The starting design is a helical minibinder of 79 residues, modelled against bacterial gamma-butyrobetaine dioxygenase.

Target sequence: MADPSSITPTAIRQEGPRALCIVWADGHRSVYDVRALRLACACARCVDEWTGEGRLDETKVPEDVRPIELHPVGRYAIQIEWSDGHASGIYPFRRLRELG

Starting design: SLFMIKKVIRIIRNKLKRIHPYEAIDYEEIFNDILNSIDDPNVSEKMIKLKVRALIIMLRLDFPELFTPELRELLRLLQ

Folding the sequences together gives this model.
């Protein structure tokens, strides 16, 4: 069984121009490169939902891409609105914990 | 439609319970949140669709075998 405290954020904040930090209820601290998160987007525009194959052309994602807004989706995910205009990215906390 | 979303969510929940009964317990809060949201007039259809997409992302990671052609066709109806 998954430990809920390992996927429950207590803080989400930007740390400098390239990092997003999440502190989890179990005390673990994840630090993400924001461009890496943008490249990891699993939405229908970035990934073929049927095959799992990537659709995203990495050369079209700016080096300075950053989160503009974060919106909660239930208690189990966030939606990130990106500076390149991409707003369909949804990141479950379970996935975020696995990535960092 | 919200009616169609409700129907498909119940189908997915039942399939998960049948195939992975212990792991399905971990998903019950998410299923209940979505189903309650559909009945809550204060929750927008846009937010309900975001919650459904979050669920689908998690299910693809945890249970890729759940995504048979039959399920894929049901999910197409939610677009």
């Amino acid at each position: 069984m998954a430990d809920p405290s390992s996927i429950t954020p207590t803080a989400i904040r930007q740390e400098g121009p390239r990092a997003l930090c999440i502190v989890w209820a179990d005390g673990h601290r994840s630090v993400y490169d924001v461009r890496a998160l943008r490249l990891a987007c699993a939405c229908a525009r970035c990934v073929d939902e049927w095959t799992g194959e990537g659709r995203l052309d990495e050369t079209k994602v700016p080096e300075d891409v950053r989160p503009i807004e974060l919106h909660p989706v239930g208690r189990y995910a966030i939606q990130i609105e990106w500076s390149d205009g991409h707003a369909s990215g949804i990141y479950p906390f379970r996935r975020l914990r696995e990535l960092g | 439609s919200l009616f169609m979303i409700k129907k498909v969510i119940r189908i997915i929940r039942n399939k998960l319970k049948r195939i992975h009964p212990y792991e399905a317990i971990d998903y019950e809060e998410i299923f209940n949140d979505i189903l309650n949201s559909i009945d809550d007039p204060n929750v927008s259809e846009k937010m309900i669709k975001l919650k459904v997409r979050a669920l689908i992302i998690m299910l693809r990671l945890d249970f890729p075998e759940l995504f048979t052609p039959e399920l894929r066709e049901l999910l197409r109806l939610l677009q």

The binder's third helix lies across a largely nonpolar patch formed by target V73, Y76, I90 and P92. Its second helix also meets target Y76 and reaches target R75 and R94, while its fourth touches target W50. All structures and binding effects here are computed, and confirming them would take experiments.

Each candidate is compared with the working design, the best one up to that point. Residues belong to the binder unless marked as the target's.

## Candidate 1: I30M + K51M

I30 rests against target Y76, and K51 against target V73 and Y76. What happens when both become methionine?

Result: The pair is predicted to impair binding. Both methionines touch target Y76, and M51 adds a backbone hydrogen bond to it while trading target V73 for G74. M58 loses its contact with target Y76. The rearranged packing may fit less well, but neither substitution can be blamed alone.

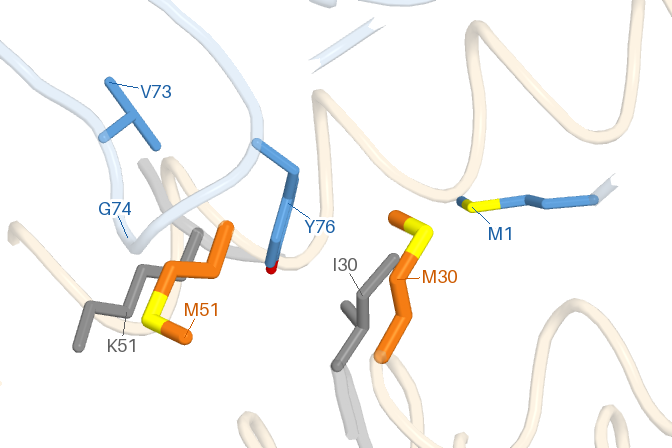
I30M + K51M near target V73, G74 and Y76, with old side chains in gray, new ones in orange and target residues in blue. Each close-up shows one of several predicted models, with close polar atoms joined by dashes; the text counts only contacts that most of the models share.

## Candidate 2: K51A + Q79P

K51 lies along target V73 and Y76, while the binder's last residue, Q79, grazes target E49. How do alanine and proline fare in their places?

Result: Predicted binding is impaired. A51 hardly reaches its neighbors, P79 has no lasting contact, and D33 and M47 lose hold of target Y76 and V73, respectively. Removing lysine's long carbon chain is a plausible cause, though the proline may contribute.

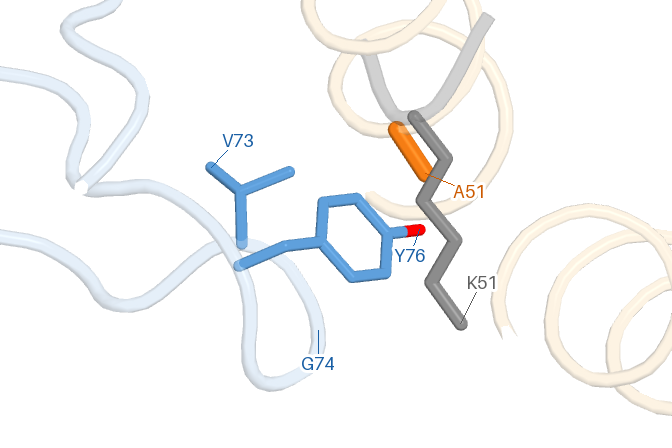
K51A beside target V73, G74 and Y76.

## Candidate 3: I30K

I30 sets a branched, nonpolar side chain against target Y76. What does lysine do here?

Result: This substitution is predicted to impair binding severely. No reliable bound arrangement emerges, so new contacts cannot be described. A charged group is probably hard to accommodate where isoleucine covers the tyrosine.

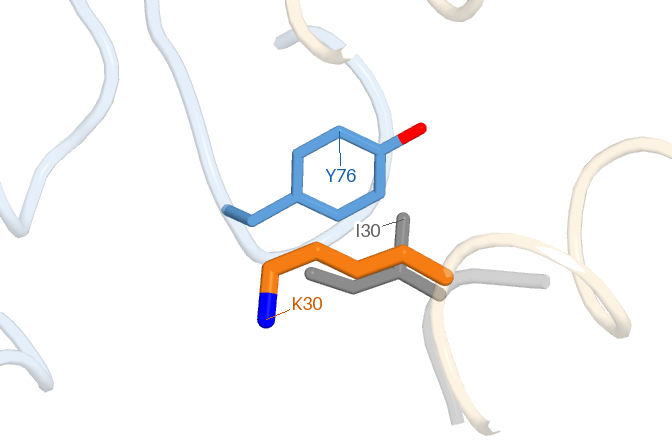
I30K with target Y76.

## Candidate 4: L50K

L50 sits among target V73, Q79 and I90. How does a lysine at this position compare?

Result: Predicted binding is essentially unchanged, and the starting design remains the working design. K50 still touches target V73 and I90 and forms a hydrogen bond to target Q79. In this setting, the new bond may just offset the loss of leucine's nonpolar bulk.

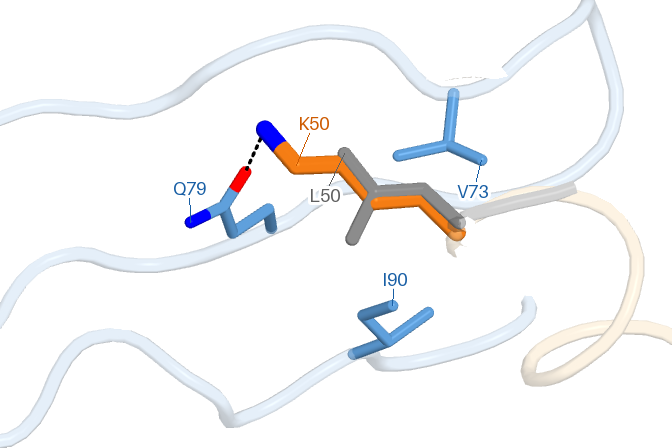
L50K among target V73, Q79 and I90.

## Candidate 5: L61D

L61, on the third helix, leans on target R95. What follows from replacing it with aspartate?

Result: L61D is predicted to improve binding and enters the working design. D61 forms a salt bridge with target R95, although R53 and R72 lose their hydrogen bonds to the target backbone. A negative charge likely suits the positive arginine better than a nonpolar contact does.

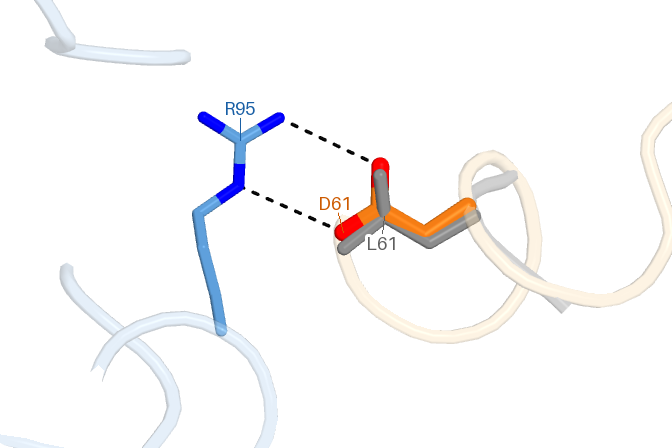
L61D beside target R95.

## Candidate 6: K51R

K51 contacts target V73 and Y76. What is the effect of arginine, which carries the same charge?

Result: The exchange is predicted to impair binding. R51 keeps both contacts and adds target G74, but M47 parts from target V73. Charge alone is evidently not enough, and arginine's broad tip may disturb packing that the slimmer lysine allows.

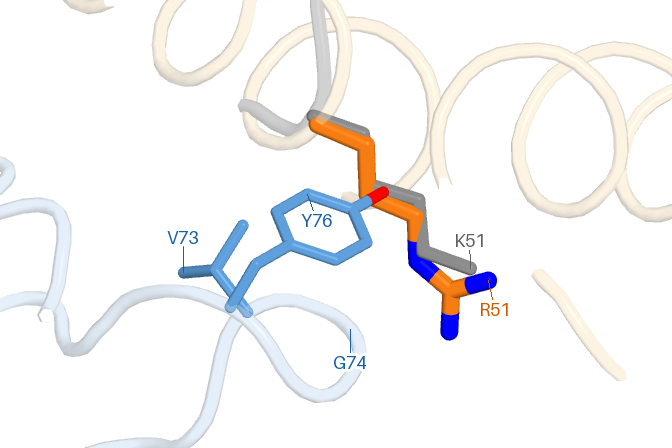
K51R next to target V73, G74 and Y76.

## Candidate 7: K51Y + Q79L

K51 meets target V73 and Y76, and binder Q79 brushes target E49 and W50. What if they become tyrosine and leucine?

Result: Together they are predicted to impair binding greatly. Y51 touches target V73 and G74 but not Y76, and L79 finds no stable partner. M47 loses target V73, and the salt bridge from D62 to target R94 disappears. A rigid ring may fit poorly at position 51, though its effect is not isolated.

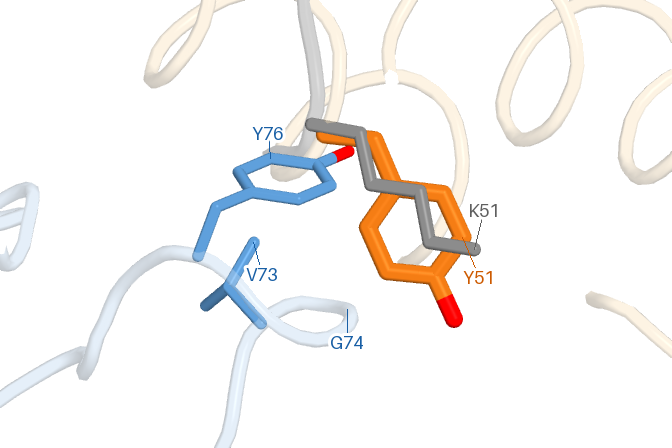
K51Y with target V73, G74 and Y76.

## Candidate 8: R60P

In the working design, R60 on the third helix touches target T51. How does the design respond to proline?

Result: There is little change in predicted binding, and R60 stays. P60 makes no consistent target contact, while L75 gains one with target E49. Proline often strains a helix, so this tolerance is notable and suggests that the arginine contributes little.

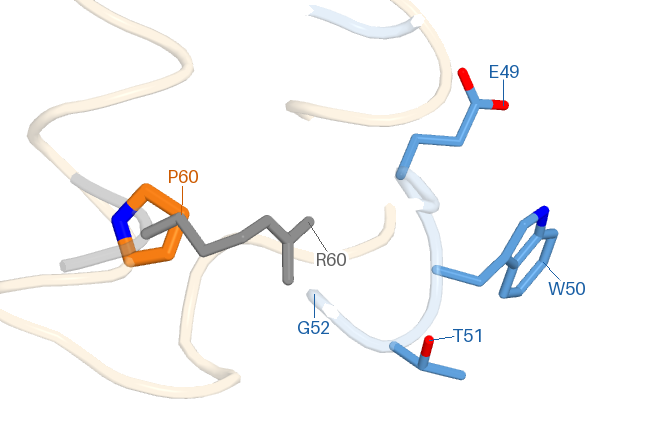
R60P near target E49, W50 and T51.

## Candidate 9: Y27Q

Y27 lies against target R94 and hydrogen-bonds to it. What happens with glutamine, which can also form hydrogen bonds?

Result: Y27Q is predicted to impair binding. Q27 scarcely reaches target R94, and although E23 gains a salt bridge to that arginine, D26 loses target M1 and M58 loses target Y76. Tyrosine's reach and flat surface probably both matter.

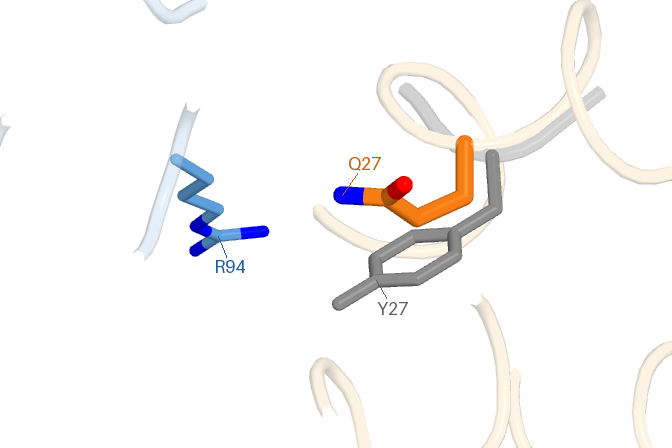
Y27Q beside target R94.

## Candidate 10: L50K

L50 still contacts target V73, Q79 and I90, but the working design now contains D61. How does lysine fare in this background?

Result: Here it is predicted to improve binding, and it is carried forward. K50 presses against all three target residues and hydrogen-bonds to target Q79. Its carbon chain and polar tip plausibly suit this mixed surface. The contacts closely resemble those of candidate 4, however, and do not clearly explain the different outcome.

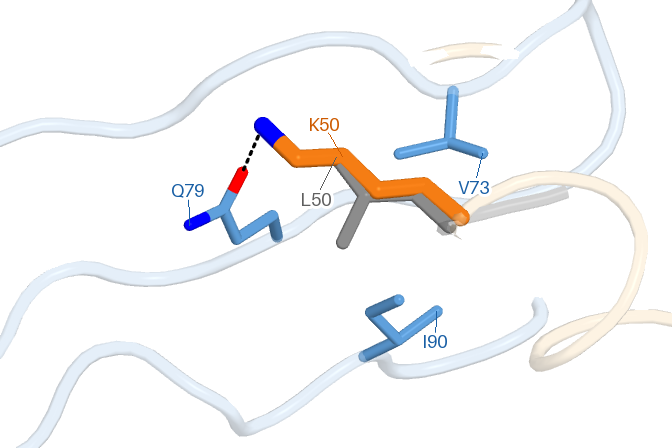
L50K with target V73, Q79 and I90.

## Candidate 11: R53Q + D62E

R53 now makes a salt bridge with target E49 and touches target I90, while D62 has no persistent contact. What do glutamine and glutamate bring?

Result: The pair is predicted to improve binding, and both join the working design. Q53 keeps target I90 and exchanges the salt bridge for a hydrogen bond to the backbone of target S88. E62 just reaches target R94, which M58 now also touches. A better local fit at either site could account for the gain.

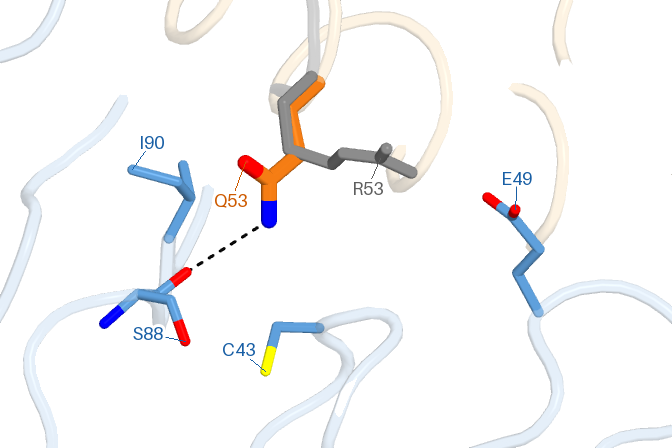
R53Q among target E49, S88 and I90.

## Candidate 12: A54V

A54 faces target Y76 from the middle of the third helix. What comes of enlarging it to valine?

Result: Predicted binding is sharply impaired. V54 touches more of the target, namely V73, Y76, A77 and P92, but this probably reflects crowding. A branched side chain in a space suited to a methyl group could keep the helix from seating properly.

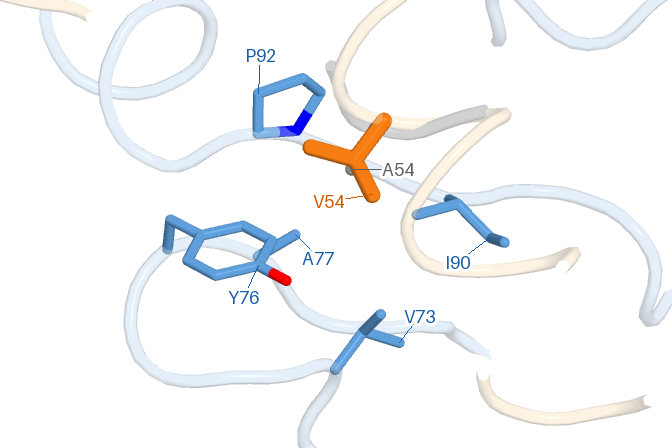
A54V amid target V73, Y76, A77 and P92.

## Candidate 13: K51L + F67Y

K51 rests on target V73 and Y76, and the loop residue F67 on target W50. How do leucine and tyrosine compare?

Result: This combination is predicted to impair binding heavily. L51 keeps both neighbors and adds a backbone hydrogen bond to target Y76, but Y67 leaves target W50. D33 gives up target Y76 for a salt bridge with target R75. Either site could be responsible, though the outcome fits a preference for lysine at 51.

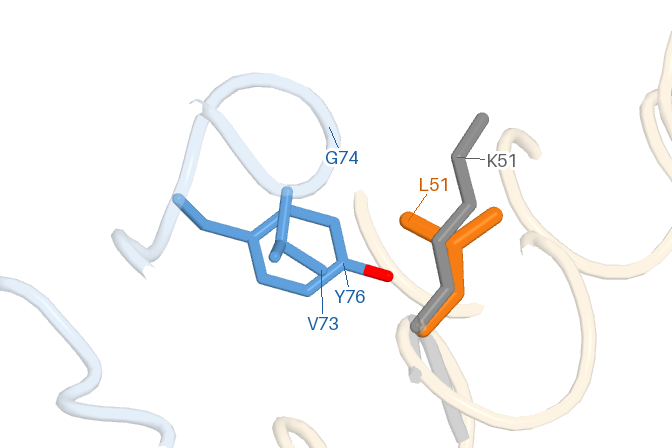
K51L near target V73, G74 and Y76.

## Candidate 14: R60N

R60 now touches target E49 and W50 and hydrogen-bonds to the backbone of the former. What does the shorter asparagine do?

Result: Binding is predicted to stay about level, so R60 is retained. N60 has no regular partner, and F67, R72 and L75 all lose target W50, while I57 gains target R95. The contacts around that tryptophan appear to be of secondary importance.

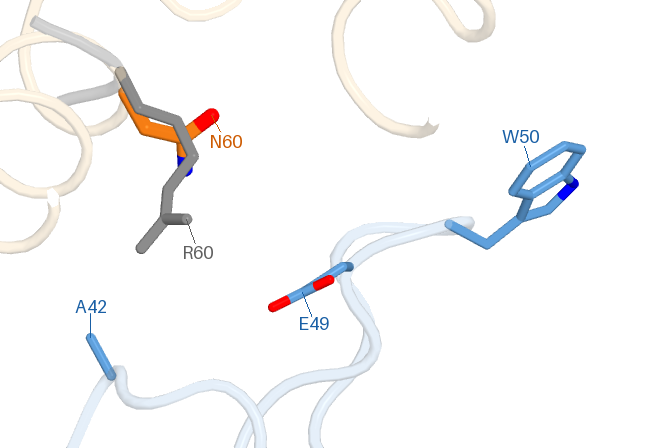
R60N with target A42, E49 and W50.

## Candidate 15: K50F

K50 spans target V73, Q79 and I90, with a hydrogen bond to the glutamine. What if phenylalanine takes its place?

Result: The prediction shows no real change in binding, and K50 stays. F50 covers the same target residues without the hydrogen bond. The ring's broader nonpolar surface may make up for that loss.

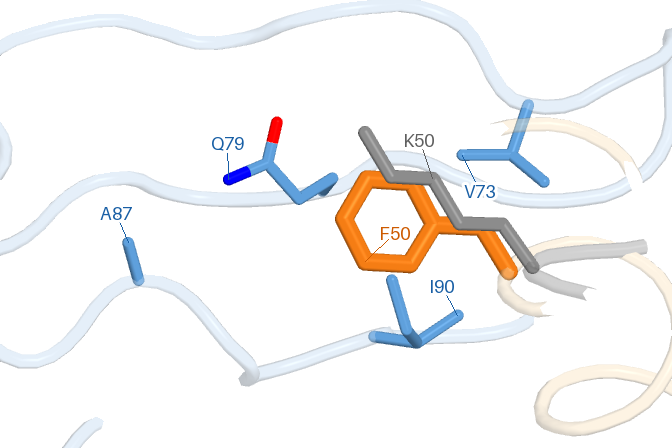
K50F among target V73, Q79 and I90.

## Candidate 16: M58L

M58 nestles against target P92 and R94. How does leucine perform there?

Result: The two are predicted to bind about equally well, and the working design keeps M58. L58 preserves both contacts, suggesting that either nonpolar side chain serves. The salt bridge from D61 to target R95 disappears, and the contacts do not explain why this costs so little.

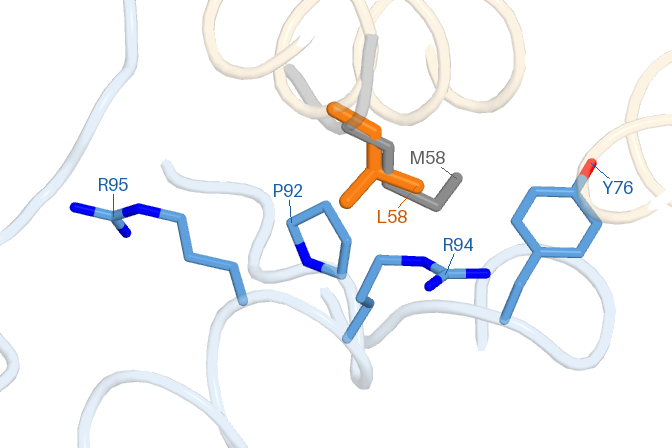
M58L beside target P92, R94 and R95.

## Candidate 17: I56L + I57W

I56 only skims target W50, whereas I57 sits against target A42, I90 and P92. What is the effect of leucine at 56 with tryptophan at 57?

Result: The substitutions are predicted to impair binding by a wide margin. L56 makes no sustained contact, while W57 keeps the old neighbors and adds target Y91 and R95. The large ring probably overfills the site, although a contribution from I56L cannot be excluded.

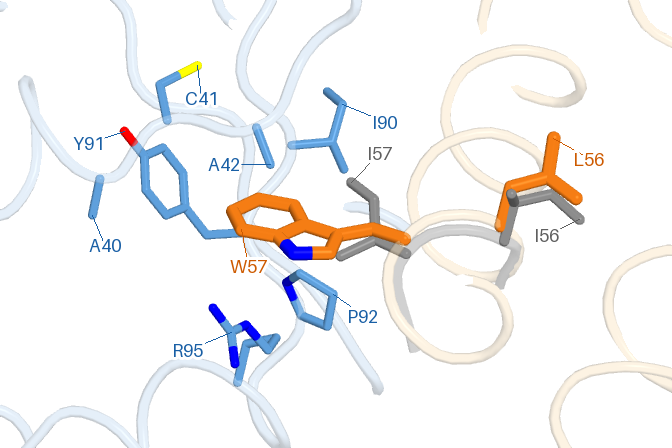
I56L + I57W near target A42, I90, Y91, P92 and R95.

## Candidate 18: D33N + K50R

D33 touches and hydrogen-bonds to target Y76. K50 does the same with target Q79 and also meets target V73 and I90. What happens with asparagine at 33 and arginine at 50?

Result: A large impairment of binding is predicted. N33 stays beside target Y76 but loses the hydrogen bond. R50 keeps its bond to target Q79 but packs only against target V73 and I90. Since position 50 accepts quite different side chains, D33N is the likelier cause, but it is not tested alone.

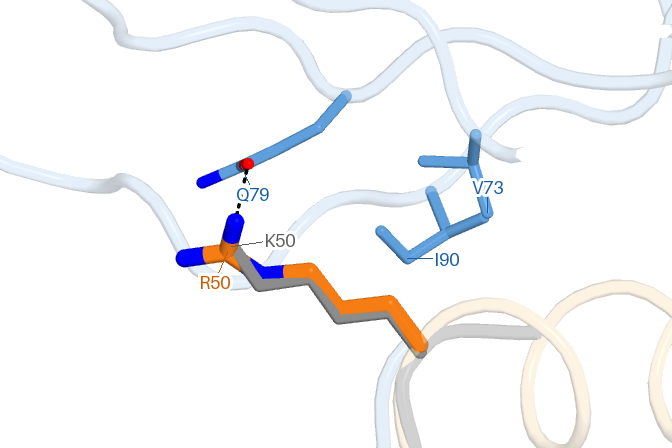
K50R with target V73, Q79 and I90.

## The final design

The best design overall is candidate 11, which differs from the start by L50K + R53Q + L61D + D62E. It is predicted to bind far better than the starting design, and its interface is modelled with confidence.

Final sequence: SLFMIKKVIRIIRNKLKRIHPYEAIDYEEIFNDILNSIDDPNVSEKMIKKKVQALIIMLRDEFPELFTPELRELLRLLQ

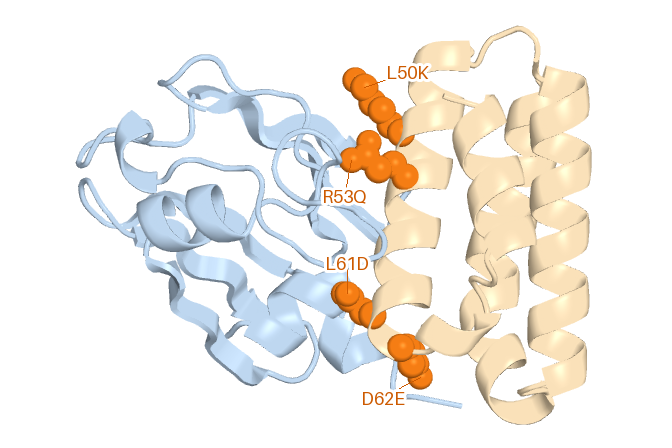
The final complex, with the target in pale blue, the binder in pale orange and the side chains of L50K + R53Q + L61D + D62E as orange spheres.

## What this target wants

The predictions favor a close fit over target V73, Y76, I90 and P92. Around target Y76, that means nonpolar I30, small A54, lysine at 51 and probably a hydrogen-bonding aspartate at 33. Medium-sized nonpolar side chains at 57 and 58 cover target P92. Position 50 is more permissive, with lysine and phenylalanine doing similarly well.

Around this patch, the favored design places Y27 against target R94 and an acidic residue at 61 opposite target R95. Q53, which bonds to the backbone of target S88, is favored together with E62. Position 60 and the contacts with target W50 seem to matter less.

The predictions argue against lysine at 30, glutamine at 27, added bulk at 54 and probably 57, and replacing K51, even with arginine. At the center of this interface, they favor a side chain that fits the space over one that touches more of the target.